Interviewer: How does an antibody hold a surface where aspartates and arginines crowd around small nonpolar patches? That is the problem posed by this site on a methyltransferase domain-containing protein.

The target sequence is: MAETEGTRTFAVAGTTYDSFMGRYSVPLAALFADAAGVTTGRQAVDVGCGPGALTTVLVERLGADAVLACDPSPSFVQECSARLPGVAVREGRAEELPFADDVADLALAQLVLHFVSDAHRAAQEMARVVRPGGTVAACVWDFANGM

The starting antibody Fv is: VH: EVQLVESGGGLIQPGGSLRLSCAASGLTLSNYAMSWVRQAPGKGLEWVSVIRRSGKTYYADSVKGRFTISRDNSKNTLYLQMNSLRAEDTAVYYCARKPNRPISWGQGTLVTVSS VL: DIQMTQSPSSLSASVGDRVTITCQASQDISILLNWYQQKPGKAPKLLIYDAKNLHTGVPSRFSGSGSGTDFTFTISSLQPEDIATYYCQQTLQYPYTFGQGTRLEIK

The two are predicted to dock like this:
């Protein structure tokens, strides 16, 4: 089908769980944003934003008005919204994003797809909300390799 | 040149059915998300429905369950099947390319629902 | 559903005047707002997408600004051919709701 050429997906493996989790979310976010091609003038969706580690980096690079975010946890939605005024933050699952088609140039999921029940559907939803020629990116842990 | 030509409008009684067509030339419909937008006489614009390139469909609450959007790629034609029509469905119906940035519109076809 | 409220409902101005129309969303829509021009008997025409970006071929006297819930559309120097009804539309989520329209007339 004429599904869009130019939609790209890639993953960045993290290090071991204990050495990276709570302490490394913000530094990892910067590396992830670089790898995903987060550059001025683009619009981004932060899928599974949590308290806003990646969202903060996206706002710094793109401005709050170019960033959308969602998380299935109402408490994280509230926390991310309070932390980052000007970002539209919505409650929603990765498997059913609360956004229309083609709302952004990038959809990013930092350490989220490990925890969704249907990663394939989540990837389809991320592709749906991204414009043709845009980027879909995920950052996941690779415990099998012990990185 | 892109052209979208709507047809199939007319006068129908409440509870009746009509099928609208939108014939496309200068573009391949399956490469684009396509939508229907309507405008009641003297009133504003109302988005009705979209069909995505994938075939996934969405509807406004006011028409959900009564209207079905579809396309026939071999005929390069978009359709809107309208069932259980009501007086408030009276409007000019436009088809449009790219529902979130409709840069190409048809001329519209009038549907009048009246007893 | 996200509701879009335009102000004013109608407006009269002279050629050369600055014209301003506002649009308010019932919830935060980021910059995902379009502006359309519709002349009588014609289909709508996209002028501005994503709050501030001029669509190809649109004269520079048209502009848009805003984010979140409050948006502004401006014609810097009204021309006779700008007689039309103007609509805003949010594109954050389905359904793609429109404002009720602003009818612009020349005095």
């Amino acid at each position: 089908m004429a599904e869009t050429e130019g939609t790209r997906t890639f993953a960045v493996a993290g290090t071991t769980y204990d050495s990276f989790m709570g302490r490394y979310s913000v530094p990892l976010a910067a590396l992830f944003a670089d790898a995903a091609g987060v550059t001025t003038g683009r619009q981004a969706v932060d899928v599974g934003c949590g308290p806003g580690a990646l969202t903060t980096v996206l706002v710094e690079r793109l401005g709050a008005d170019a960033v959308l975010a969602c998380d299935p946890s109402p408490s994280f939605v509230q926390e991310c919204s309070a932390r980052l005024p000007g970002v539209a933050v919505r409650e929603g699952r990765a498997e059913e994003l609360p956004f229309a088609d083609d709302v952004a140039d990038l959809a990013l999921a930092q350490l989220v797809l490990h925890f969704v029940s249907d990663a394939h559907r989540a990837a389809q939803e991320m592709a749906r909300v991204v414009r043709p020629g845009g980027t879909v990116a995920a950052c996941v842990w690779d415990f099998a390799n012990g990185m | 040149e892109v052209q979208l030509v709507e047809s199939g409008g007319g006068l129908i009684q409440p509870g009746g059915s009509l099928r609208l067509s939108c014939a496309a030339s200068g573009l391949t419909l399956s490469n684009y998300a396509m939508s229907w937008v309507r405008q009641a006489p003297g009133k504003g614009l109302e988005w009705v429905s979209v069909i995505r390139r994938s075939g996934k469909t969405y509807y406004a609450d006011s028409v959900k369950g009564r209207f079905t959007i579809s396309r026939d790629n071999s005929k390069n034609t978009l359709y809107l099947q309208m069932n259980s029509l009501r007086a408030e469905d009276t409007a000019v119906y436009y088809c449009a390319r790219k529902p979130n940035r409709p840069i190409s519109w048809g001329q519209g076809t009038l549907v009048t629902v009246s007893s | 559903d996200i509701q879009m409220t335009q102000s004013p409902s109608s407006l009269s101005a002279s050629v050369g005047d600055r014209v301003t129309i506002t649009c308010q969303a019932s919830q935060d829509i980021s910059i995902l707002l379009n502006w359309y021009q519709q002349k009588p008997g014609k289909a709508p025409k996209l002028l501005i997408y994503d709050a501030k970006n001029l669509h190809t071929g649109v004269p520079s006297r048209f502009s848009g600004s805003g984010s979140g819930t409050d948006f502004t559309f401006t014609i810097s120097s009204l021309q006779p051919e700008d007689i039309a009804t103007y609509y805003c539309q949010q594109t954050l989520q389905y359904p793609y709701t429109f404002g009720q329209g602003t009818r612009l007339e020349i005095k």

Designer: It has to cover the nonpolar patches while leaving the charged groups a partner or access to water. All structures and binding effects here are inferred by computation rather than observed. Numbering runs sequentially along each chain, not by an antibody scheme.

Interviewer: What happens with light Q27G and light L32E, both in CDR-L1?

Designer: That candidate is predicted to bind far worse than the start, and has no reliable pose. Originally, light Gln27 grazes target Arg90 and light Leu32 rests against target Val103. Glycine may loosen the loop, and glutamate puts a charge beside a nonpolar side chain, but their effects cannot be separated.

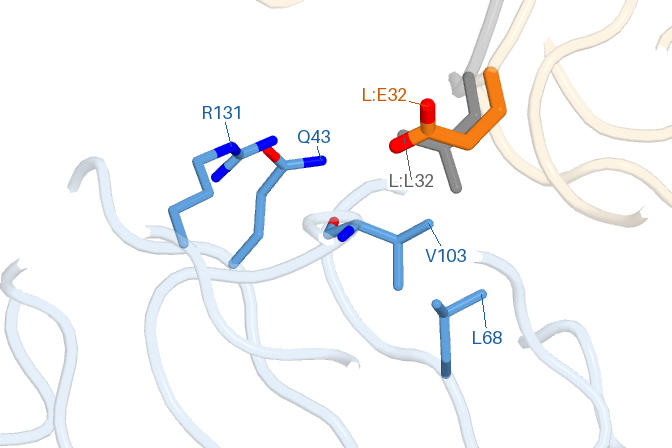
Light L32E is shown with the old side chain gray, the new one orange, and target Gln43, Leu68, Val103 and Arg131 blue. In every panel, a dashed line is a polar contact in that particular model; only those that persist from model to model count as bonds in the text.

Interviewer: How about heavy S30T with light D50S?

Designer: Predicted binding is far worse, so the start remains the running best. Heavy Ser30 has no stable contact, whereas light Asp50 in CDR-L2 forms a salt bridge with target Arg131. That makes the light edit the likelier cause, though the candidate's placement is too uncertain to tell.

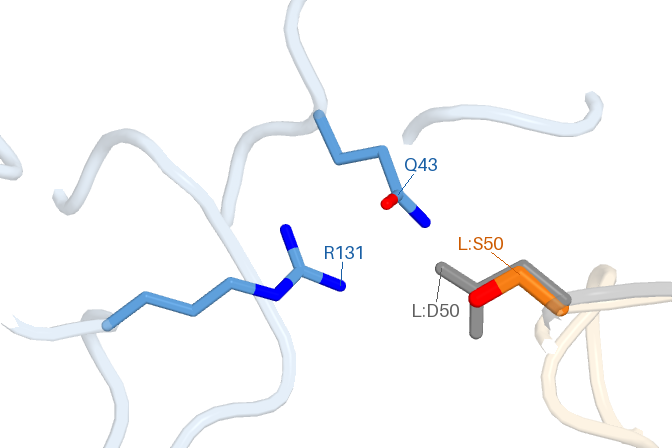
Light D50S is shown near target Gln43 and Arg131.

Interviewer: And light Y94W alone, in CDR-L3?

Designer: It is predicted to bind far worse. Light Tyr94 lies against target Ala100 and hydrogen-bonds to target Asp101. Tryptophan is bulkier and lacks the hydroxyl, which may explain why no dependable pose emerges.

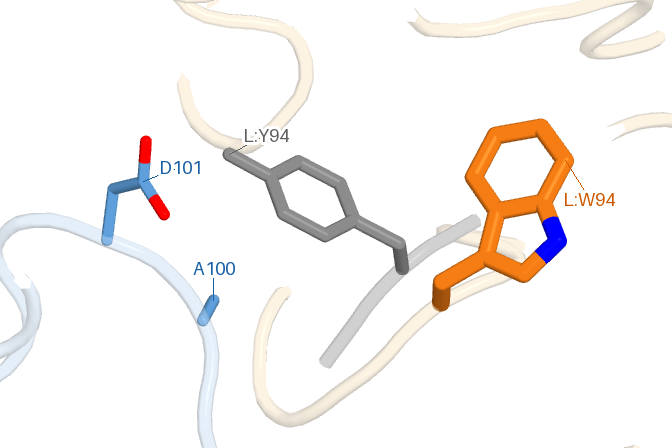
Light Y94W is shown beside target Ala100 and Asp101.

Interviewer: What do heavy Y58N and light T91K do?

Designer: Together they are predicted to bind better, and both enter the running best. The contacts do not explain why. Heavy position 58 in CDR-H2 has no lasting contact either way, and light position 91 only brushes target Ala100 and Val103 before and after. Heavy Arg52 even loses its salt bridge to target Asp101.

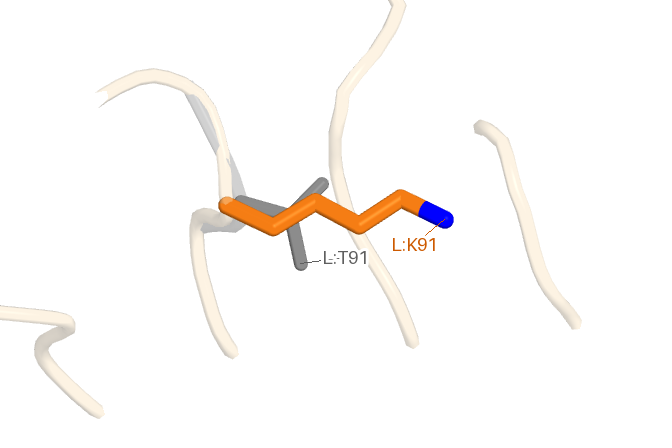
Light T91K is shown, with no target residue close enough to draw.

Interviewer: From there, what about heavy K56S with light Y94E?

Designer: The pair is predicted to bind far worse than the running best. Serine removes the positive charge of heavy Lys56 from near target Arg121. But light Glu94 gives up tyrosine's packing on target Ala100 and its hydrogen bonds to the side chain and backbone of target Asp101, placing acid beside acid. That probably outweighs any relief. Elsewhere, heavy Arg52 regains its salt bridge while light Asp50 loses its own.

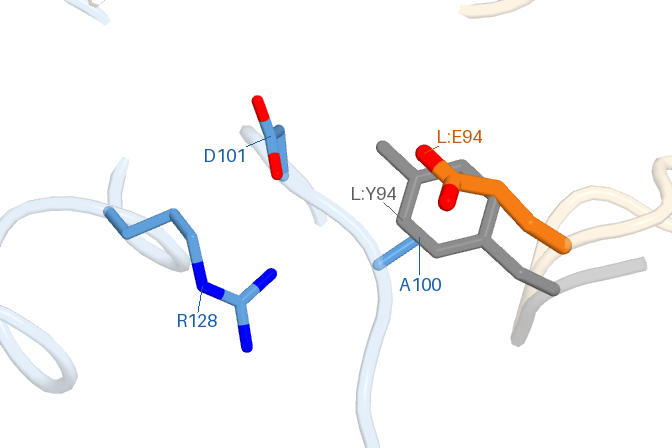
Light Y94E is shown with target Ala100, Asp101 and Arg128.

Interviewer: How does light S30F fare, in CDR-L1?

Designer: Far worse in predicted binding, with no trustworthy pose. Light Ser30 hydrogen-bonds to the backbone of target Asp65. Phenylalanine cannot make that side-chain bond, and its ring may not fit so close to the target's main chain.

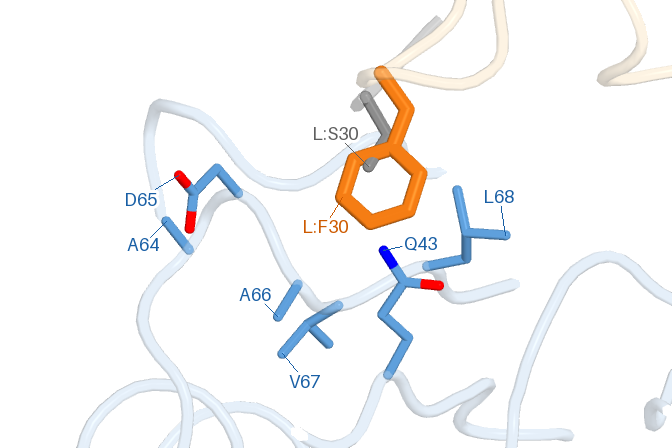
Light S30F is shown near target Gln43 and the stretch from Ala64 to Leu68.

Interviewer: And light S30Y, L32E and Y94F together?

Designer: This candidate is also predicted to bind far worse, and cannot be placed with confidence. It enlarges the small residue facing target Asp65, puts an acid where leucine meets target Val103, and removes the hydroxyl available to target Asp101. Any of these could contribute.

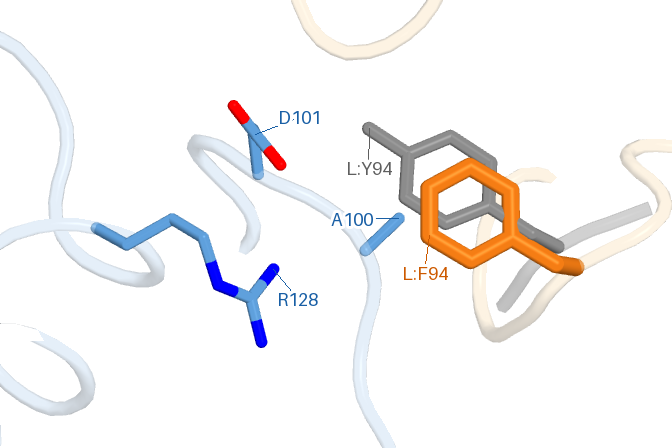
Light Y94F is shown with target Ala100, Asp101 and Arg128, with the variant laid onto the earlier design's pose.

Interviewer: What about heavy R52K, in CDR-H2?

Designer: Predicted binding is about the same, so arginine stays. Heavy Arg52 touches target Asp101 and Arg128, while lysine keeps only the packing with the aspartate. Both hold a positive charge near target Arg128. The light Asp50 salt bridge also disappears, suggesting that it is dispensable here.

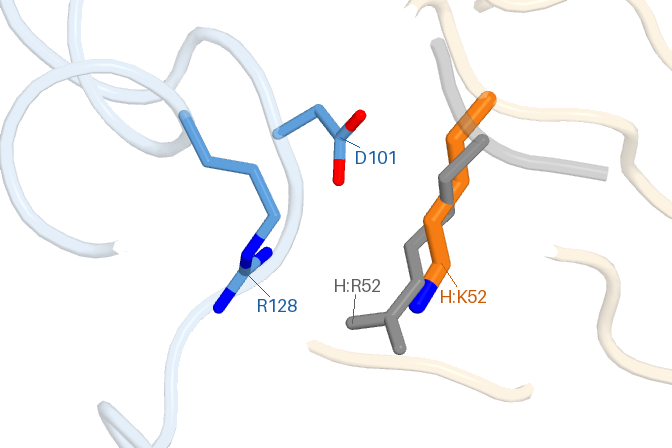
Heavy R52K is shown with target Asp101 and Arg128.

Interviewer: What comes of light S30T with light D50N?

Designer: They are predicted to bind worse. Light Thr30 trades serine's hydrogen bond to target Asp65 for packing against target Leu68 and Ala88. Light Asn50 replaces the salt bridge to target Arg131 with a hydrogen bond to target Gln43. The new contacts apparently fail to compensate, though neither edit can be blamed alone.

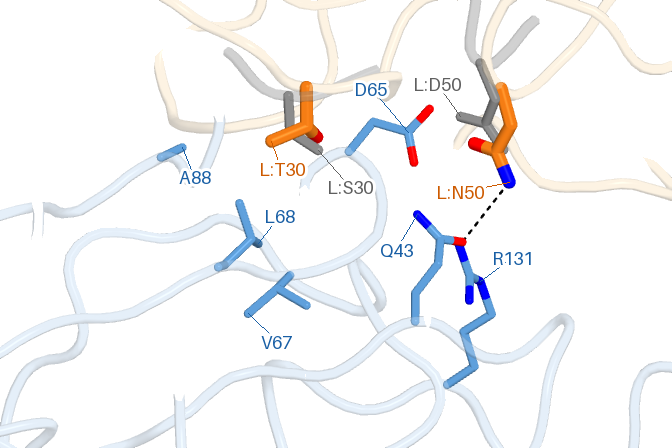
Light S30T and D50N are shown among target Gln43, Asp65, Leu68, Ala88 and Arg131.

Interviewer: And light Q93V, in CDR-L3?

Designer: It is predicted to bind better and is carried forward. Light Gln93 only skims target Arg90, Pro98 and Ala100, whereas valine settles against that arginine. Arginine has a hydrocarbon stem, which a compact nonpolar neighbor may suit. Other shifts could help too: heavy Arg52 recovers its salt bridge to target Asp101, and light Tyr94 packs against the same residue. Meanwhile, light Asp28 loses a backbone hydrogen bond to target Arg90, and light Asp50 loses its salt bridge.

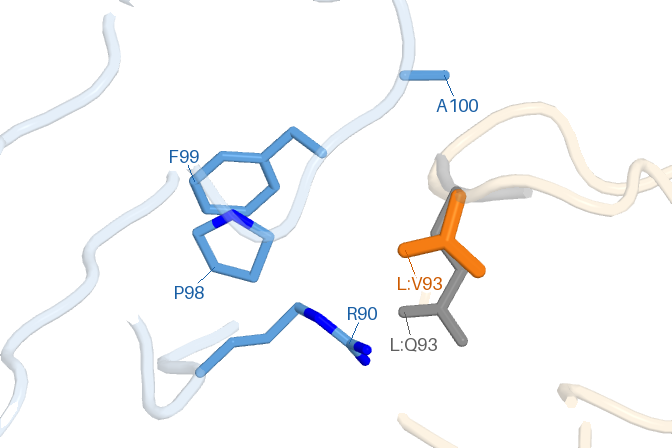
Light Q93V is shown with target Arg90, Pro98, Phe99 and Ala100.

Interviewer: What about heavy P99Y and P102I in CDR-H3, with light Y96L?

Designer: The combination is predicted to bind better and becomes the running best. Neither proline has a stable target contact. Heavy Tyr99 now reaches target Pro132, heavy Ile102 stays unengaged, and light Leu96 retains little of tyrosine's contact with target Ala100.

Nearby, heavy Ala33 meets target Asp101, and heavy Arg53 leaves target Pro132 and gains hydrogen bonds to target Asp101 and the backbone of target Arg128. Target Asp101 loses its bridge to heavy Arg52 and its packing with light Tyr94. Removing two prolines may let the heavy loops settle differently, but no single edit can take the credit.

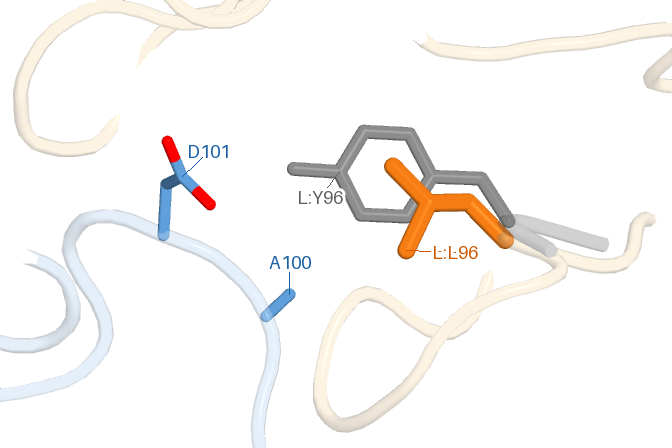
Light Y96L is shown near target Ala100 and Asp101.

Interviewer: How do heavy R53G and light D28P compare with that?

Designer: Predicted binding is essentially unchanged, and neither is kept. Light position 28 touches target Ala88 either way. Heavy Arg53, however, has a salt bridge to target Asp102 and hydrogen bonds to the backbones of target Ala127, Arg128 and Val130, all of which glycine loses. New contacts may compensate: heavy Tyr32 with target Glu5, heavy Lys98 with the backbone of target Asp102, and heavy Asn100 with target Pro132. A well-connected residue is not necessarily indispensable.

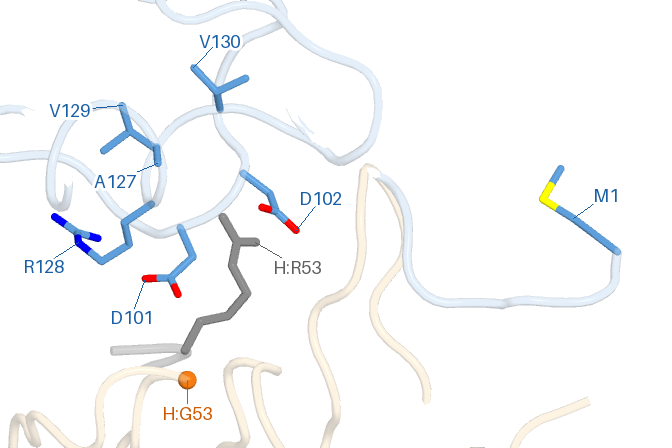
Heavy R53G is shown with target Asp101, Asp102 and Ala127 through Val130.

Interviewer: And light L92F, in CDR-L3?

Designer: It is predicted to bind about as well, so leucine stays. Both residues lie against target Leu68, Arg90 and Phe99, and both make a backbone-to-backbone hydrogen bond with target Ala100. The ring also reaches target Ala88 without evident benefit, so leucine seems to cover enough of this patch.

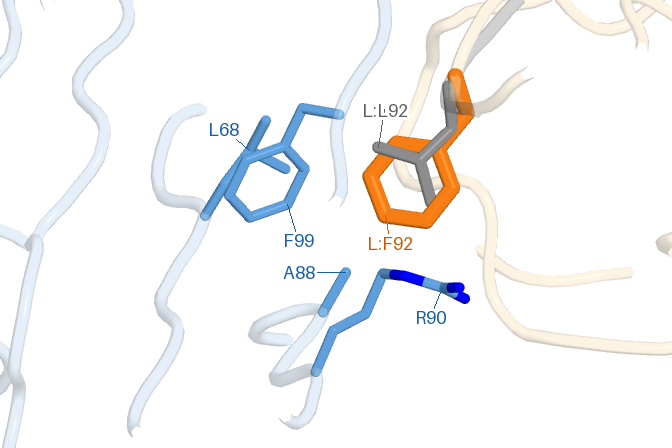
Light L92F is shown with target Leu68, Ala88, Arg90 and Phe99.

Interviewer: What does heavy R52S do?

Designer: It leaves predicted binding about level and is not kept. Arginine packs against target Arg128 despite their like charges, while serine hydrogen-bonds to target Asp101. Heavy Lys56 gains a salt bridge to target Glu125, but heavy Arg53 loses its hydrogen bonds to target Asp101 and Arg128. The gains and losses plausibly cancel.

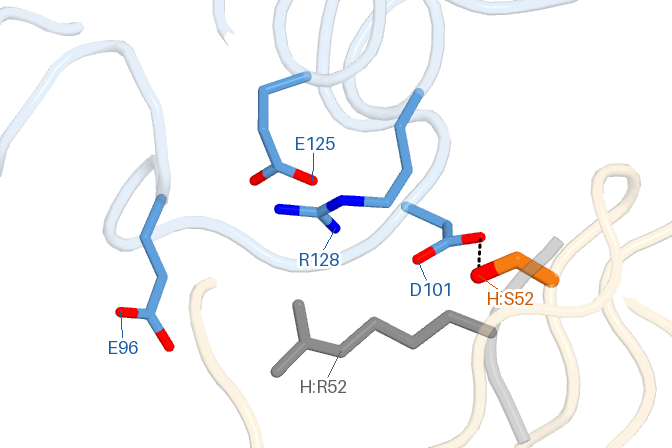
Heavy R52S is shown with target Glu96, Asp101, Glu125 and Arg128.

Interviewer: How about heavy Y99L?

Designer: Predicted binding hardly moves, and tyrosine stays. Leucine loses the contact with target Pro132, and heavy Asn100 comes away from target Arg131. The ring's contact is therefore unlikely to explain the earlier gain from the three combined edits.

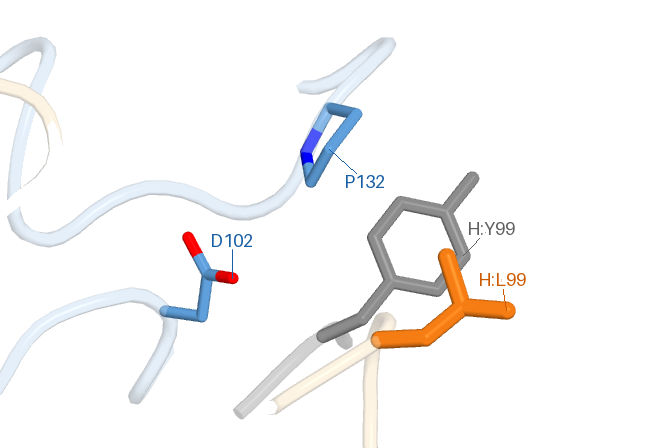
Heavy Y99L is shown near target Asp102 and Pro132.

Interviewer: And light I31L, in CDR-L1?

Designer: It is predicted to bind about the same, leaving the running best unchanged. Both isomers rest against target Asp65, so the position of the branch seems to matter little.

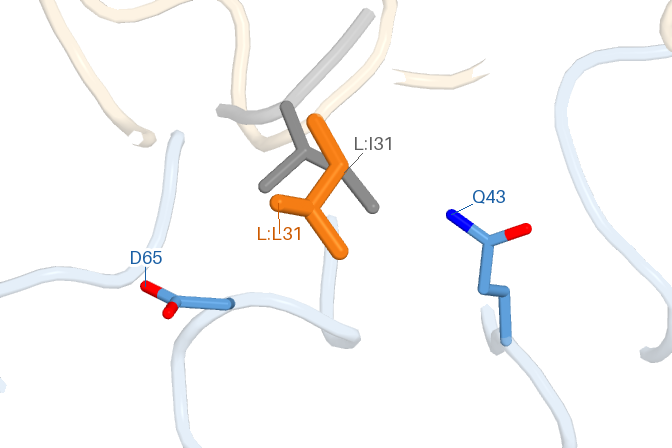
Light I31L is shown with target Gln43 and Asp65.

Interviewer: Which design is best overall?

Designer: The one carrying heavy Y58N, P99Y and P102I with light T91K, Q93V and Y96L. It is predicted to bind far better than the start, and its interface is modelled with confidence.

Its sequence is: VH: EVQLVESGGGLIQPGGSLRLSCAASGLTLSNYAMSWVRQAPGKGLEWVSVIRRSGKTNYADSVKGRFTISRDNSKNTLYLQMNSLRAEDTAVYYCARKYNRIISWGQGTLVTVSS VL: DIQMTQSPSSLSASVGDRVTITCQASQDISILLNWYQQKPGKAPKLLIYDAKNLHTGVPSRFSGSGSGTDFTFTISSLQPEDIATYYCQQKLVYPLTFGQGTRLEIK

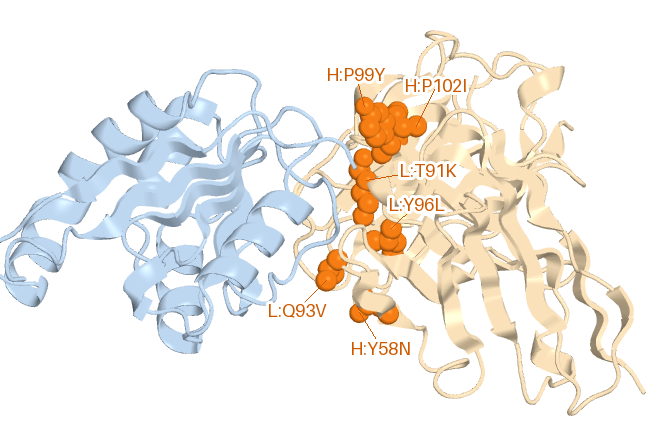
The whole final complex is shown with the target pale blue, the binder pale orange, and side chains that differ from the start as orange spheres.

Interviewer: So what does this target want from a binder?

Designer: On the light chain, the predictions favor Tyr94, with its ring on target Ala100 and its hydroxyl available to target Asp101, and a small hydrogen-bonding Ser30 at the backbone of target Asp65. They favor nonpolar residues at light positions 32, 92 and 93, covering target Leu68, Arg90, Phe99 and Val103, although position 32 is never changed alone.

In the heavy chain, Arg53, Lys98, Asn100 and Arg101 supply polar partners for the acidic stretch of target Asp101, Asp102 and Asp105. This side appears more adaptable, tolerating replacements at heavy positions 52, 53 and 99.

The predictions argue against an aromatic ring at light position 30 and tryptophan at light position 94. With less certainty, because those edits come in combinations, they also disfavor glutamate at light positions 32 or 94 and replacing light Asp50, even though its salt bridge is absent from the final interface.